# Minibinder design against an Archaeoglobi hydrogenase maturation protease

Target, a hydrogenase maturation protease from Archaeoglobi (possibly a single domain of it): MPLILFLGNSLYAEDSIALLVGEILKERLEAEGFEVEILERIGYSLIDYIAGRDSVIIVDSMIGEYGEVKLIEDLKSFAAFSPKSPHYAGLPEAIELMKALNLPLPERILVLGIGIRDPYTIGEIPQGLSAMVRDIAEKVYSEIGNCSKLN

Starting binder, 90 residues: MTFEEIIKEMFEKLKDLLEELKDEVSKSNNETFKKLQRYLNRQFEEIVEFYEIIEKLGSEEYEKEIKRQVKFLRRLVKRFIKKVKKENKQ

Backbone model:
Amino acid sequence: MPLILFLGNSLYAEDSIALLVGEILKERLEAEGFEVEILERIGYSLIDYIAGRDSVIIVDSMIGEYGEVKLIEDLKSFAAFSPKSPHYAGLPEAIELMKALNLPLPERILVLGIGIRDPYTIGEIPQGLSAMVRDIAEKVYSEIGNCSKLN
Amino acid sequence: MTFEEIIKEMFEKLKDLLEELKDEVSKSNNETFKKLQRYLNRQFEEIVEFYEIIEKLGSEEYEKEIKRQVKFLRRLVKRFIKKVKKENKQ
């Protein structure tokens, strides 16, 4: 059974988007048998949650267009994340650290990136992004379903 | 002790461990160890920066999470120190 992680920072206007999507989807996903965690921090704390898991789906923000949801399917593709996304900058190093420490790395890690324009402004979610939250959540939900059926 | 006193003590102890890690990594020619030492140090800096933001905002919502992250980072740093020391003996 996959672990679904929604990552972000609730202090930031746009970097909270995956947390909001997670709050929308949590009960639906749990009713289908997924384990769901909504996490305020990224990087090293991710290691605490994924070690010993077989399959993990990470939902996080990325620099991109509002409404965009992008799937990254394998560990080798993590370096293809936009270098302009502050969250993704730490993920490859977290995986490398797990390897260096011989921690049990999941066999499958998938990342769903949600497009944001500004990772750094503290405040309220902008209207253009907030108007799309339900559509984004449905895209994320659909992608989670597709990934889980492929096993 | 207050949360502020507790977290600042935890920060000092973790800072000491990160200095020990830096010293051990400096004895190594392993560029991956150097990269990971810098990554761990940056993670500590990010926790401190986050704490400073929530302290200025007067928010208590994140106290449990900050403590959890500091404790977990401390465990990772300790494990990495042991790994580096073992490699340095070979």

The site on the target included a helical stretch from Tyr44 to Tyr49, a helical surface bearing Glu93, Glu96, Leu97, Ala100 and Leu101, and loop residues such as Ser10, Leu11 and Arg41 to Gly43. The binder met it with helices 2 and 3 and the loop between them.

The structures were computed, not measured, and every effect on binding is a judgment of the modelled interface. Each step edited the incumbent, the best design so far, and was compared with it.

## 1. Tyr39 to Asn and Phe72 to Thr

Changing Tyr39 to Asn in helix 2 and Phe72 to Thr in helix 3 was predicted to be helpful. Tyr39 had lain against the target's Gly90, Glu93 and Ala94, of which Asn kept only Glu93. Phe72 had covered the target's Tyr44, Ile47 and Asp48, whereas Thr hydrogen-bonded to Asp48. The binder's Arg42 also gained a salt bridge to target Glu93, while its Arg68 lost one to Asp48.

Small polar groups may suit these acidic surroundings better than aromatic rings, though neither edit could be credited alone. Both entered the incumbent.

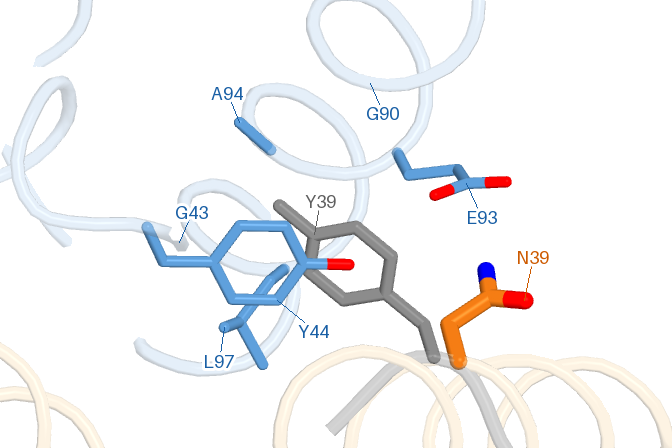
Tyr39 to Asn, with the old side chain gray, the new one orange and target residues, including Gly90, Glu93 and Ala94, blue. Dashes in these pictures mark polar contacts in a single prediction; the text counts only contacts that most of the models share.

## 2. Leu73 to Arg and Lys83 to Arg

Two helix 3 edits, Leu73 to Arg and Lys83 to Arg, gave a far poorer predicted binder. Leu73 had grazed the target's Tyr44, and Lys83 its Ala100 and Asn102. The edited binder could not be placed reliably on the target, so there were no new contacts to interpret. Leu73 to Arg was the more drastic change, putting a charge where a hydrophobic group had been. Both edits were dropped.

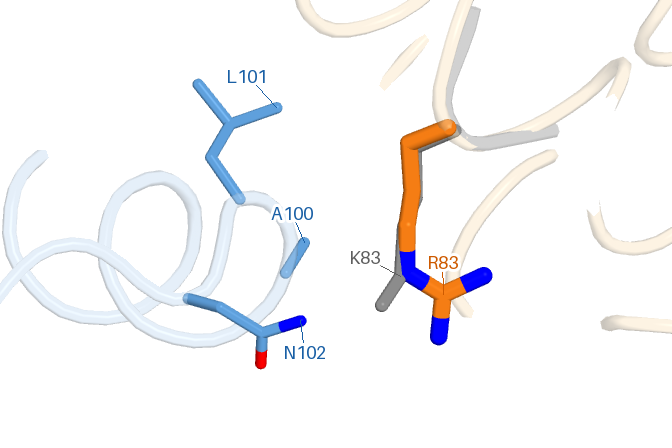
Lys83 to Arg, with target Ala100, Leu101 and Asn102.

## 3. Phe50 to Glu

Phe50 to Glu, in helix 2, was predicted to be harmless, with no clear gain. The ring had rested on the target's Leu11 and Ile42. Glu instead formed a hydrogen bond with target Asn9 and a salt bridge with Arg41. These polar links may have roughly repaid the lost hydrophobic contact. The incumbent kept Phe50.

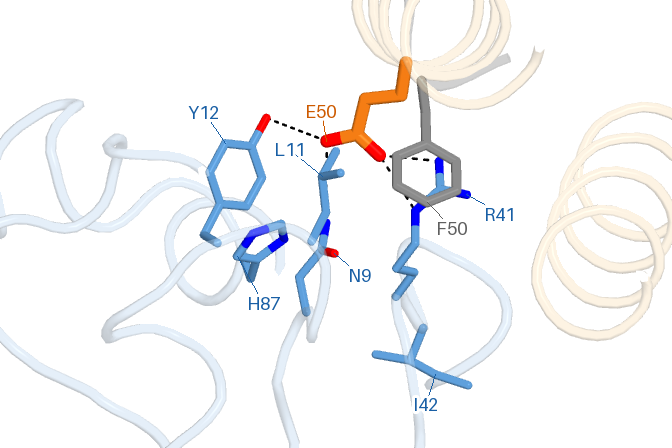
Phe50 to Glu, with target Asn9, Leu11, Arg41 and Ile42.

## 4. Leu76 to Val

The predicted effect of Leu76 to Val, in helix 3, was strongly negative. Leu had spanned the target's Tyr44 and Leu97, but Val reached only Leu97, and the binder's Leu40 lost its own contact with Leu97. Val is shorter and branches next to the backbone, so it probably fitted this hydrophobic patch less well. Leu76 stayed.

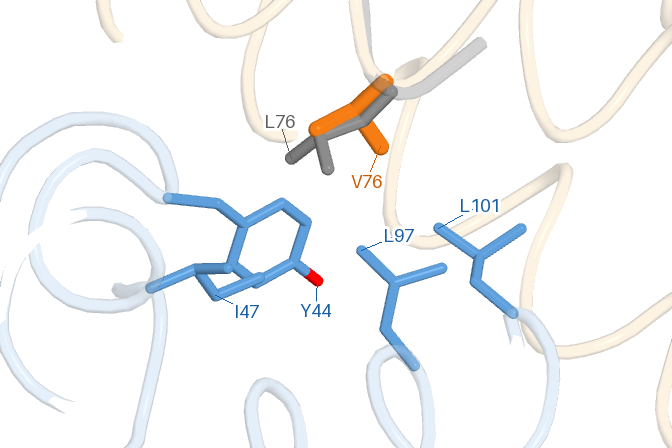
Leu76 to Val, with target Tyr44, Ile47, Leu97 and Leu101.

## 5. Arg68 to His

Arg68 to His, in helix 3, had a neutral predicted effect. Arg had only brushed the target's Ser45 and Tyr49, and His made similarly faint contact with those two and Asp48. With its salt bridge gone since step 1, Arg68 apparently had little to lose. The edit was not kept.

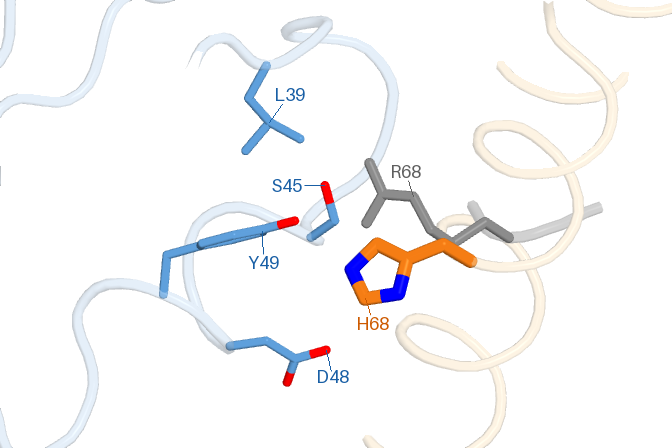
Arg68 to His, with target Ser45, Asp48 and Tyr49.

## 6. Lys83 to Arg

On its own, Lys83 to Arg in helix 3 was predicted to be harmless and was not adopted. Lys had skimmed the target's Ala100 and Asn102, and Arg skimmed only Ala100, preserving a long, positive side chain at the rim. This pointed to Leu73 to Arg as the likely source of the loss in step 2, although that edit was never tried alone.

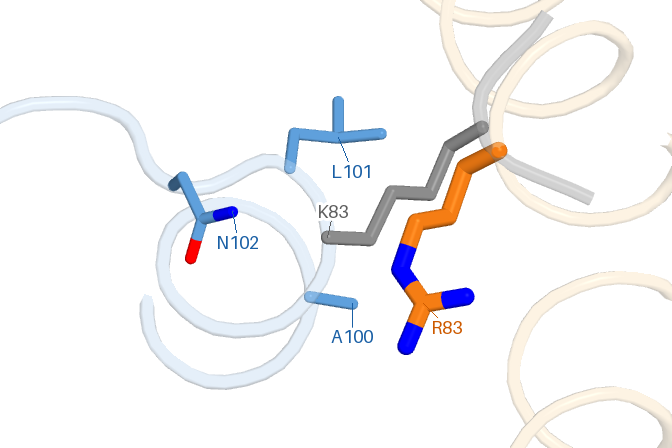
Lys83 to Arg, with target Ala100, Leu101 and Asn102.

## 7. Glu65 to Asp and Leu76 to Glu

Glu65 to Asp with Leu76 to Glu, both in helix 3, was predicted to be very harmful. Position 65 exchanged contact with the target's Glu40 for a salt bridge to its Arg41. Glu76 still touched target Leu97 but, unlike Leu, missed Tyr44, and it brought a negative charge near Asp48. The binder's Arg42 also lost its bridge to target Glu93.

Given step 4, position 76 was the likelier cause, with charge repulsion perhaps compounding a poor hydrophobic fit. Neither edit was retained.

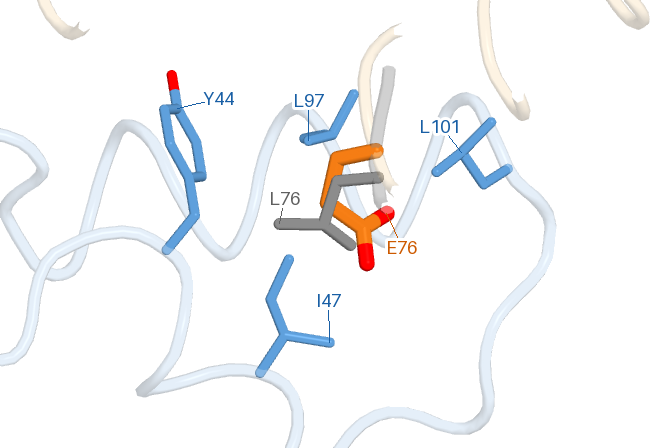
Leu76 to Glu, with target Tyr44, Ile47, Leu97 and Leu101.

## 8. Asn39 to Asp and Leu40 to Phe

Asn39 to Asp and Leu40 to Phe, neighbors in helix 2, left predicted binding about the same. Asp kept Asn's contact with the target's Glu93 but placed a like charge near both Glu93 and Glu96. Phe touched target Tyr44 and Leu97, as Leu had. Either both edits were tolerated, or extra packing offset the repulsion. The incumbent stood.

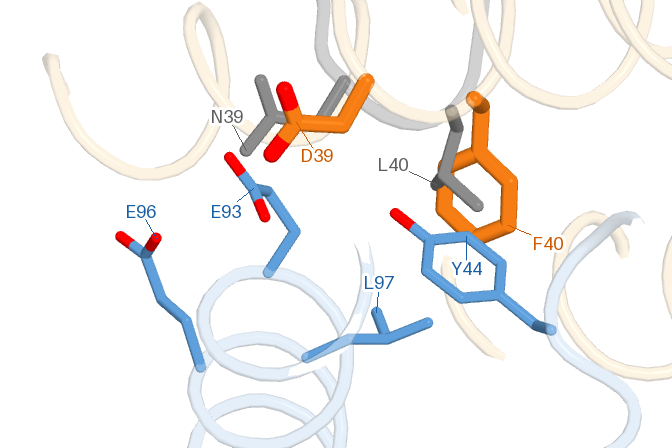
Leu40 to Phe and Asn39 to Asp, with target Tyr44, Glu93, Glu96 and Leu97.

## 9. Gln43 to Ile and Leu76 to Ile

Combining Gln43 to Ile in helix 2 with Leu76 to Ile in helix 3 produced a poorer predicted binder. Ile43 kept Gln's contacts with the target's Gly43 and Tyr44 and added Ala89. Ile76 touched target Tyr44 and Leu97 just as Leu had, though the binder's Leu40 again lost Leu97.

These contacts did not readily explain the decline. Ile shares Val's branching near the backbone, so shape at position 76 may have mattered, but Ile43 could not be ruled out. Both edits were discarded.

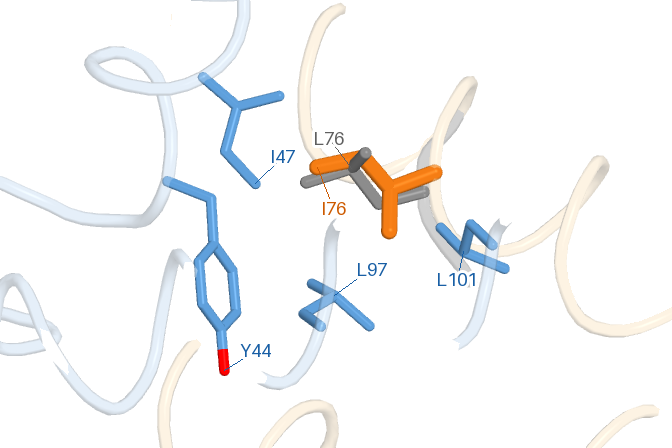
Leu76 to Ile, with target Tyr44, Ile47, Leu97 and Leu101.

## 10. Glu61 to Lys and Phe80 to Leu

For Glu61 to Lys in the loop and Phe80 to Leu in helix 3, the predicted effect was positive. Glu61 had made no lasting contact, whereas Lys hydrogen-bonded to the target's Ser10. Leu80 lay against target Leu101, as Phe had, and the binder's Thr72 gained contact with target Ser45.

The new hydrogen bond, a charge better suited to a largely acidic site, or an easier fit for Leu could each have contributed. Both edits were carried forward.

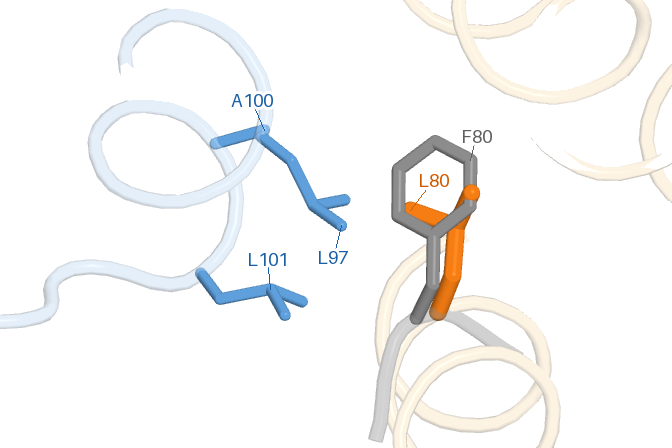
Phe80 to Leu, with target Leu97, Ala100 and Leu101.

## 11. Phe50 to Leu and Thr72 to Tyr

Phe50 to Leu in helix 2, together with Thr72 to Tyr in helix 3, was predicted to be severely harmful. Position 50 kept the target's Leu11 and traded Arg41 for Ile42 and His87. Thr72, by now hydrogen-bonded to target Ser45, gave way to a ring that spread over Tyr44, Ser45, Ile47 and Asp48 and bonded to the Asp48 backbone. The binder's Lys61 lost its bond to target Ser10.

Position 50 had already tolerated Glu, and step 1 had improved when a ring left position 72, so bulk at 72 was the more plausible problem despite its broader contact. The pair was set aside.

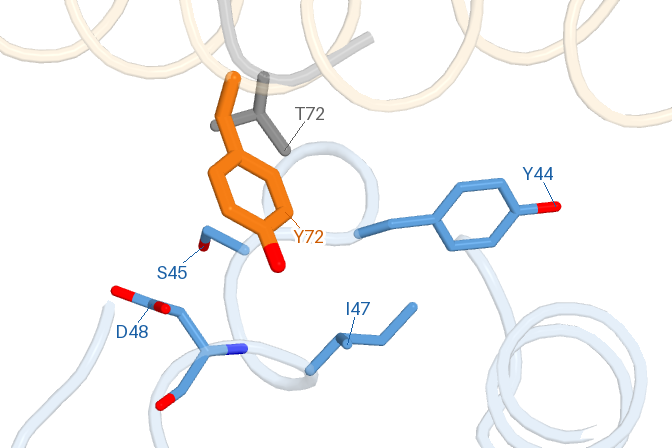
Thr72 to Tyr, with target Tyr44, Ser45, Ile47 and Asp48.

## 12. Gln69 to Glu

Gln69 to Glu, in helix 3, made a better predicted binder. Gln had only grazed the target's Arg41. Glu settled against target Ile42, Gly43 and Ser45, forming hydrogen bonds with the backbone of Gly43, Tyr44 and Ser45 and with the Ser45 side chain.

Backbone NH groups at the start of a helix lack their usual partners, and a carboxylate can accept bonds from several at once. Glu69 therefore probably capped the target helix beginning near Tyr44. It joined the incumbent.

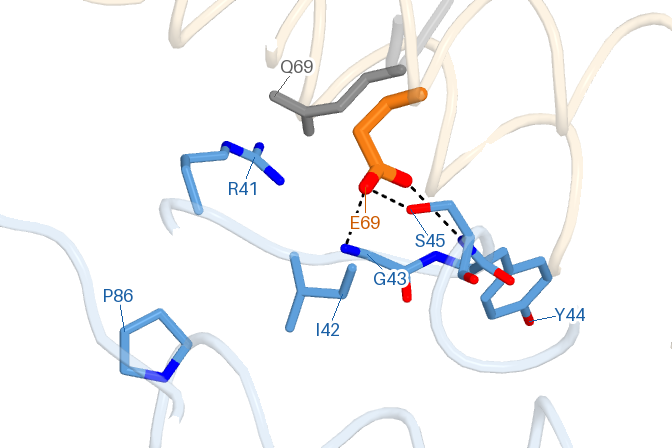
Gln69 to Glu, with target Arg41, Ile42, Gly43, Tyr44 and Ser45.

## 13. Arg42 to Tyr and Glu65 to Thr

Arg42 to Tyr in helix 2 and Glu65 to Thr in helix 3 were jointly predicted to be harmless. Position 42 gave up its salt bridge to the target's Glu93 for contact with Pro86. Thr65 kept Glu's contact with target Glu40 and added Ile42. The bridge seemed replaceable, perhaps by this new packing, but with no clear gain the incumbent remained.

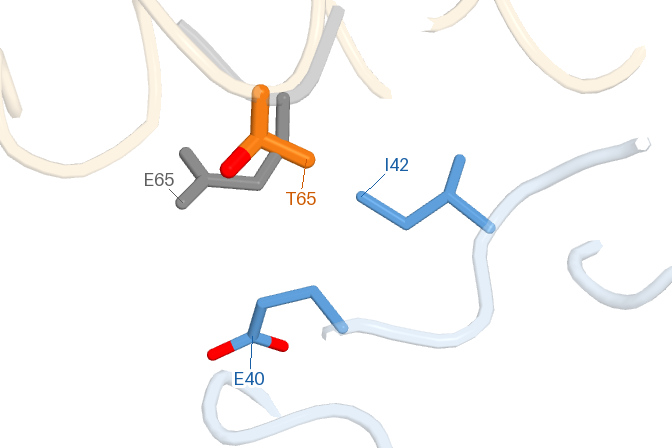
Glu65 to Thr, with target Glu40 and Ile42.

## 14. Lys35 to Thr and Phe50 to Glu

The predicted effect of Lys35 to Thr and Phe50 to Glu, both in helix 2, was negligible. Lys35 had formed a salt bridge with the target's Glu96, which Thr scarcely reached. Glu50 kept Phe's contact with target Leu11 and again bonded to Asn9 and Arg41. Since Glu50 alone had been neutral earlier, the Lys35 bridge probably contributed little. Neither edit was taken up.

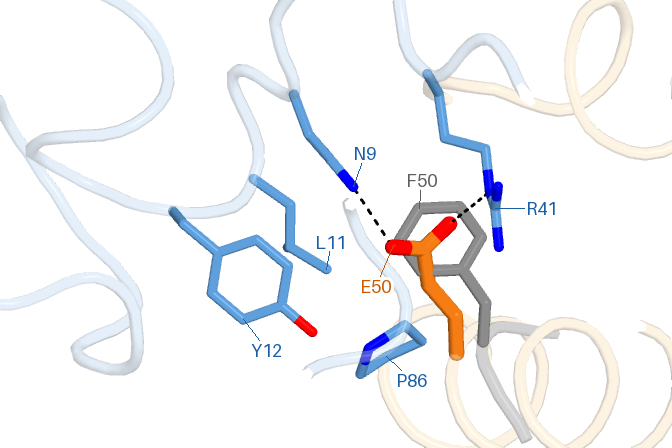
Phe50 to Glu, with target Asn9, Leu11 and Arg41.

## 15. Lys35 to Leu and Leu36 to Phe

Lys35 to Leu with Leu36 to Phe, in helix 2, was predicted to be harmful. Leu35 lost the bridge to the target's Glu96 and found no steady partner. Phe36 kept Leu's contacts with target Glu96 and Leu97 and added Ala100.

Step 14 had lost the same bridge without evident cost, so crowding by Phe36 or an exposed hydrophobic Leu35 seemed likelier explanations, though the contacts could not decide. Both edits were left out.

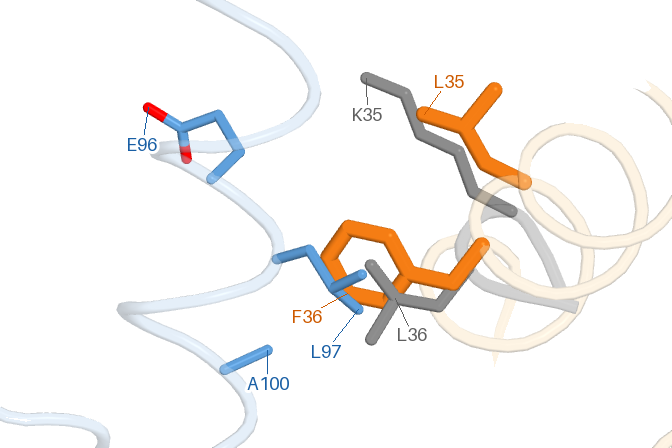
Leu36 to Phe and Lys35 to Leu, with target Glu96, Leu97 and Ala100.

## What the predictions favored

The best design came from step 12 and carried Asn39, Lys61, Glu69, Thr72 and Leu80. It was a far better predicted binder than the start, with a confidently modelled interface.

Final binder: MTFEEIIKEMFEKLKDLLEELKDEVSKSNNETFKKLQRNLNRQFEEIVEFYEIIEKLGSEKYEKEIKREVKTLRRLVKRLIKKVKKENKQ

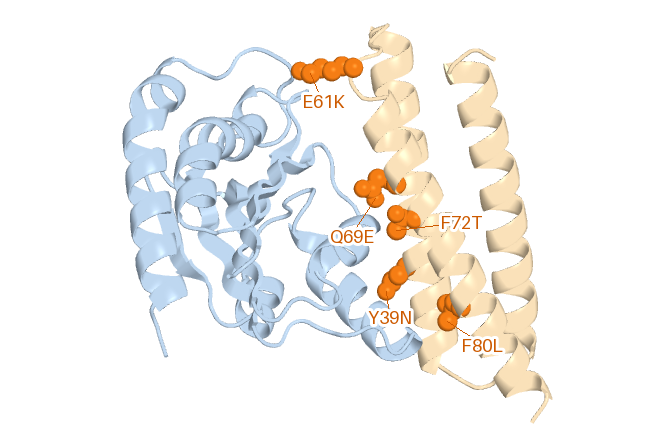
The final complex, with the target pale blue, the binder pale orange and side chains that differ from the start as orange spheres.

The predictions favored a hydrophobic center, with binder leucines at 36, 40, 73, 76 and 80 covering the target's Tyr44, Leu97 and Leu101. Leu76 appeared especially demanding, since every design replacing it fared worse. Beside this center, they favored Glu69 bonding to the target backbone from Gly43 to Ser45, the only gain traced to a single edit. Small polar residues at binder positions 39 and 72, and Lys61 reaching target Ser10, were supported only within paired edits.

Binder positions 50, 68 and 83 tolerated substitution alone, and the salt bridges from 35 and 42 looked dispensable. The main thing to avoid was a shorter, beta-branched or acidic residue at 76, followed, on evidence from paired edits, by Arg at 73, an aromatic ring at 72, and Leu35 combined with Phe36.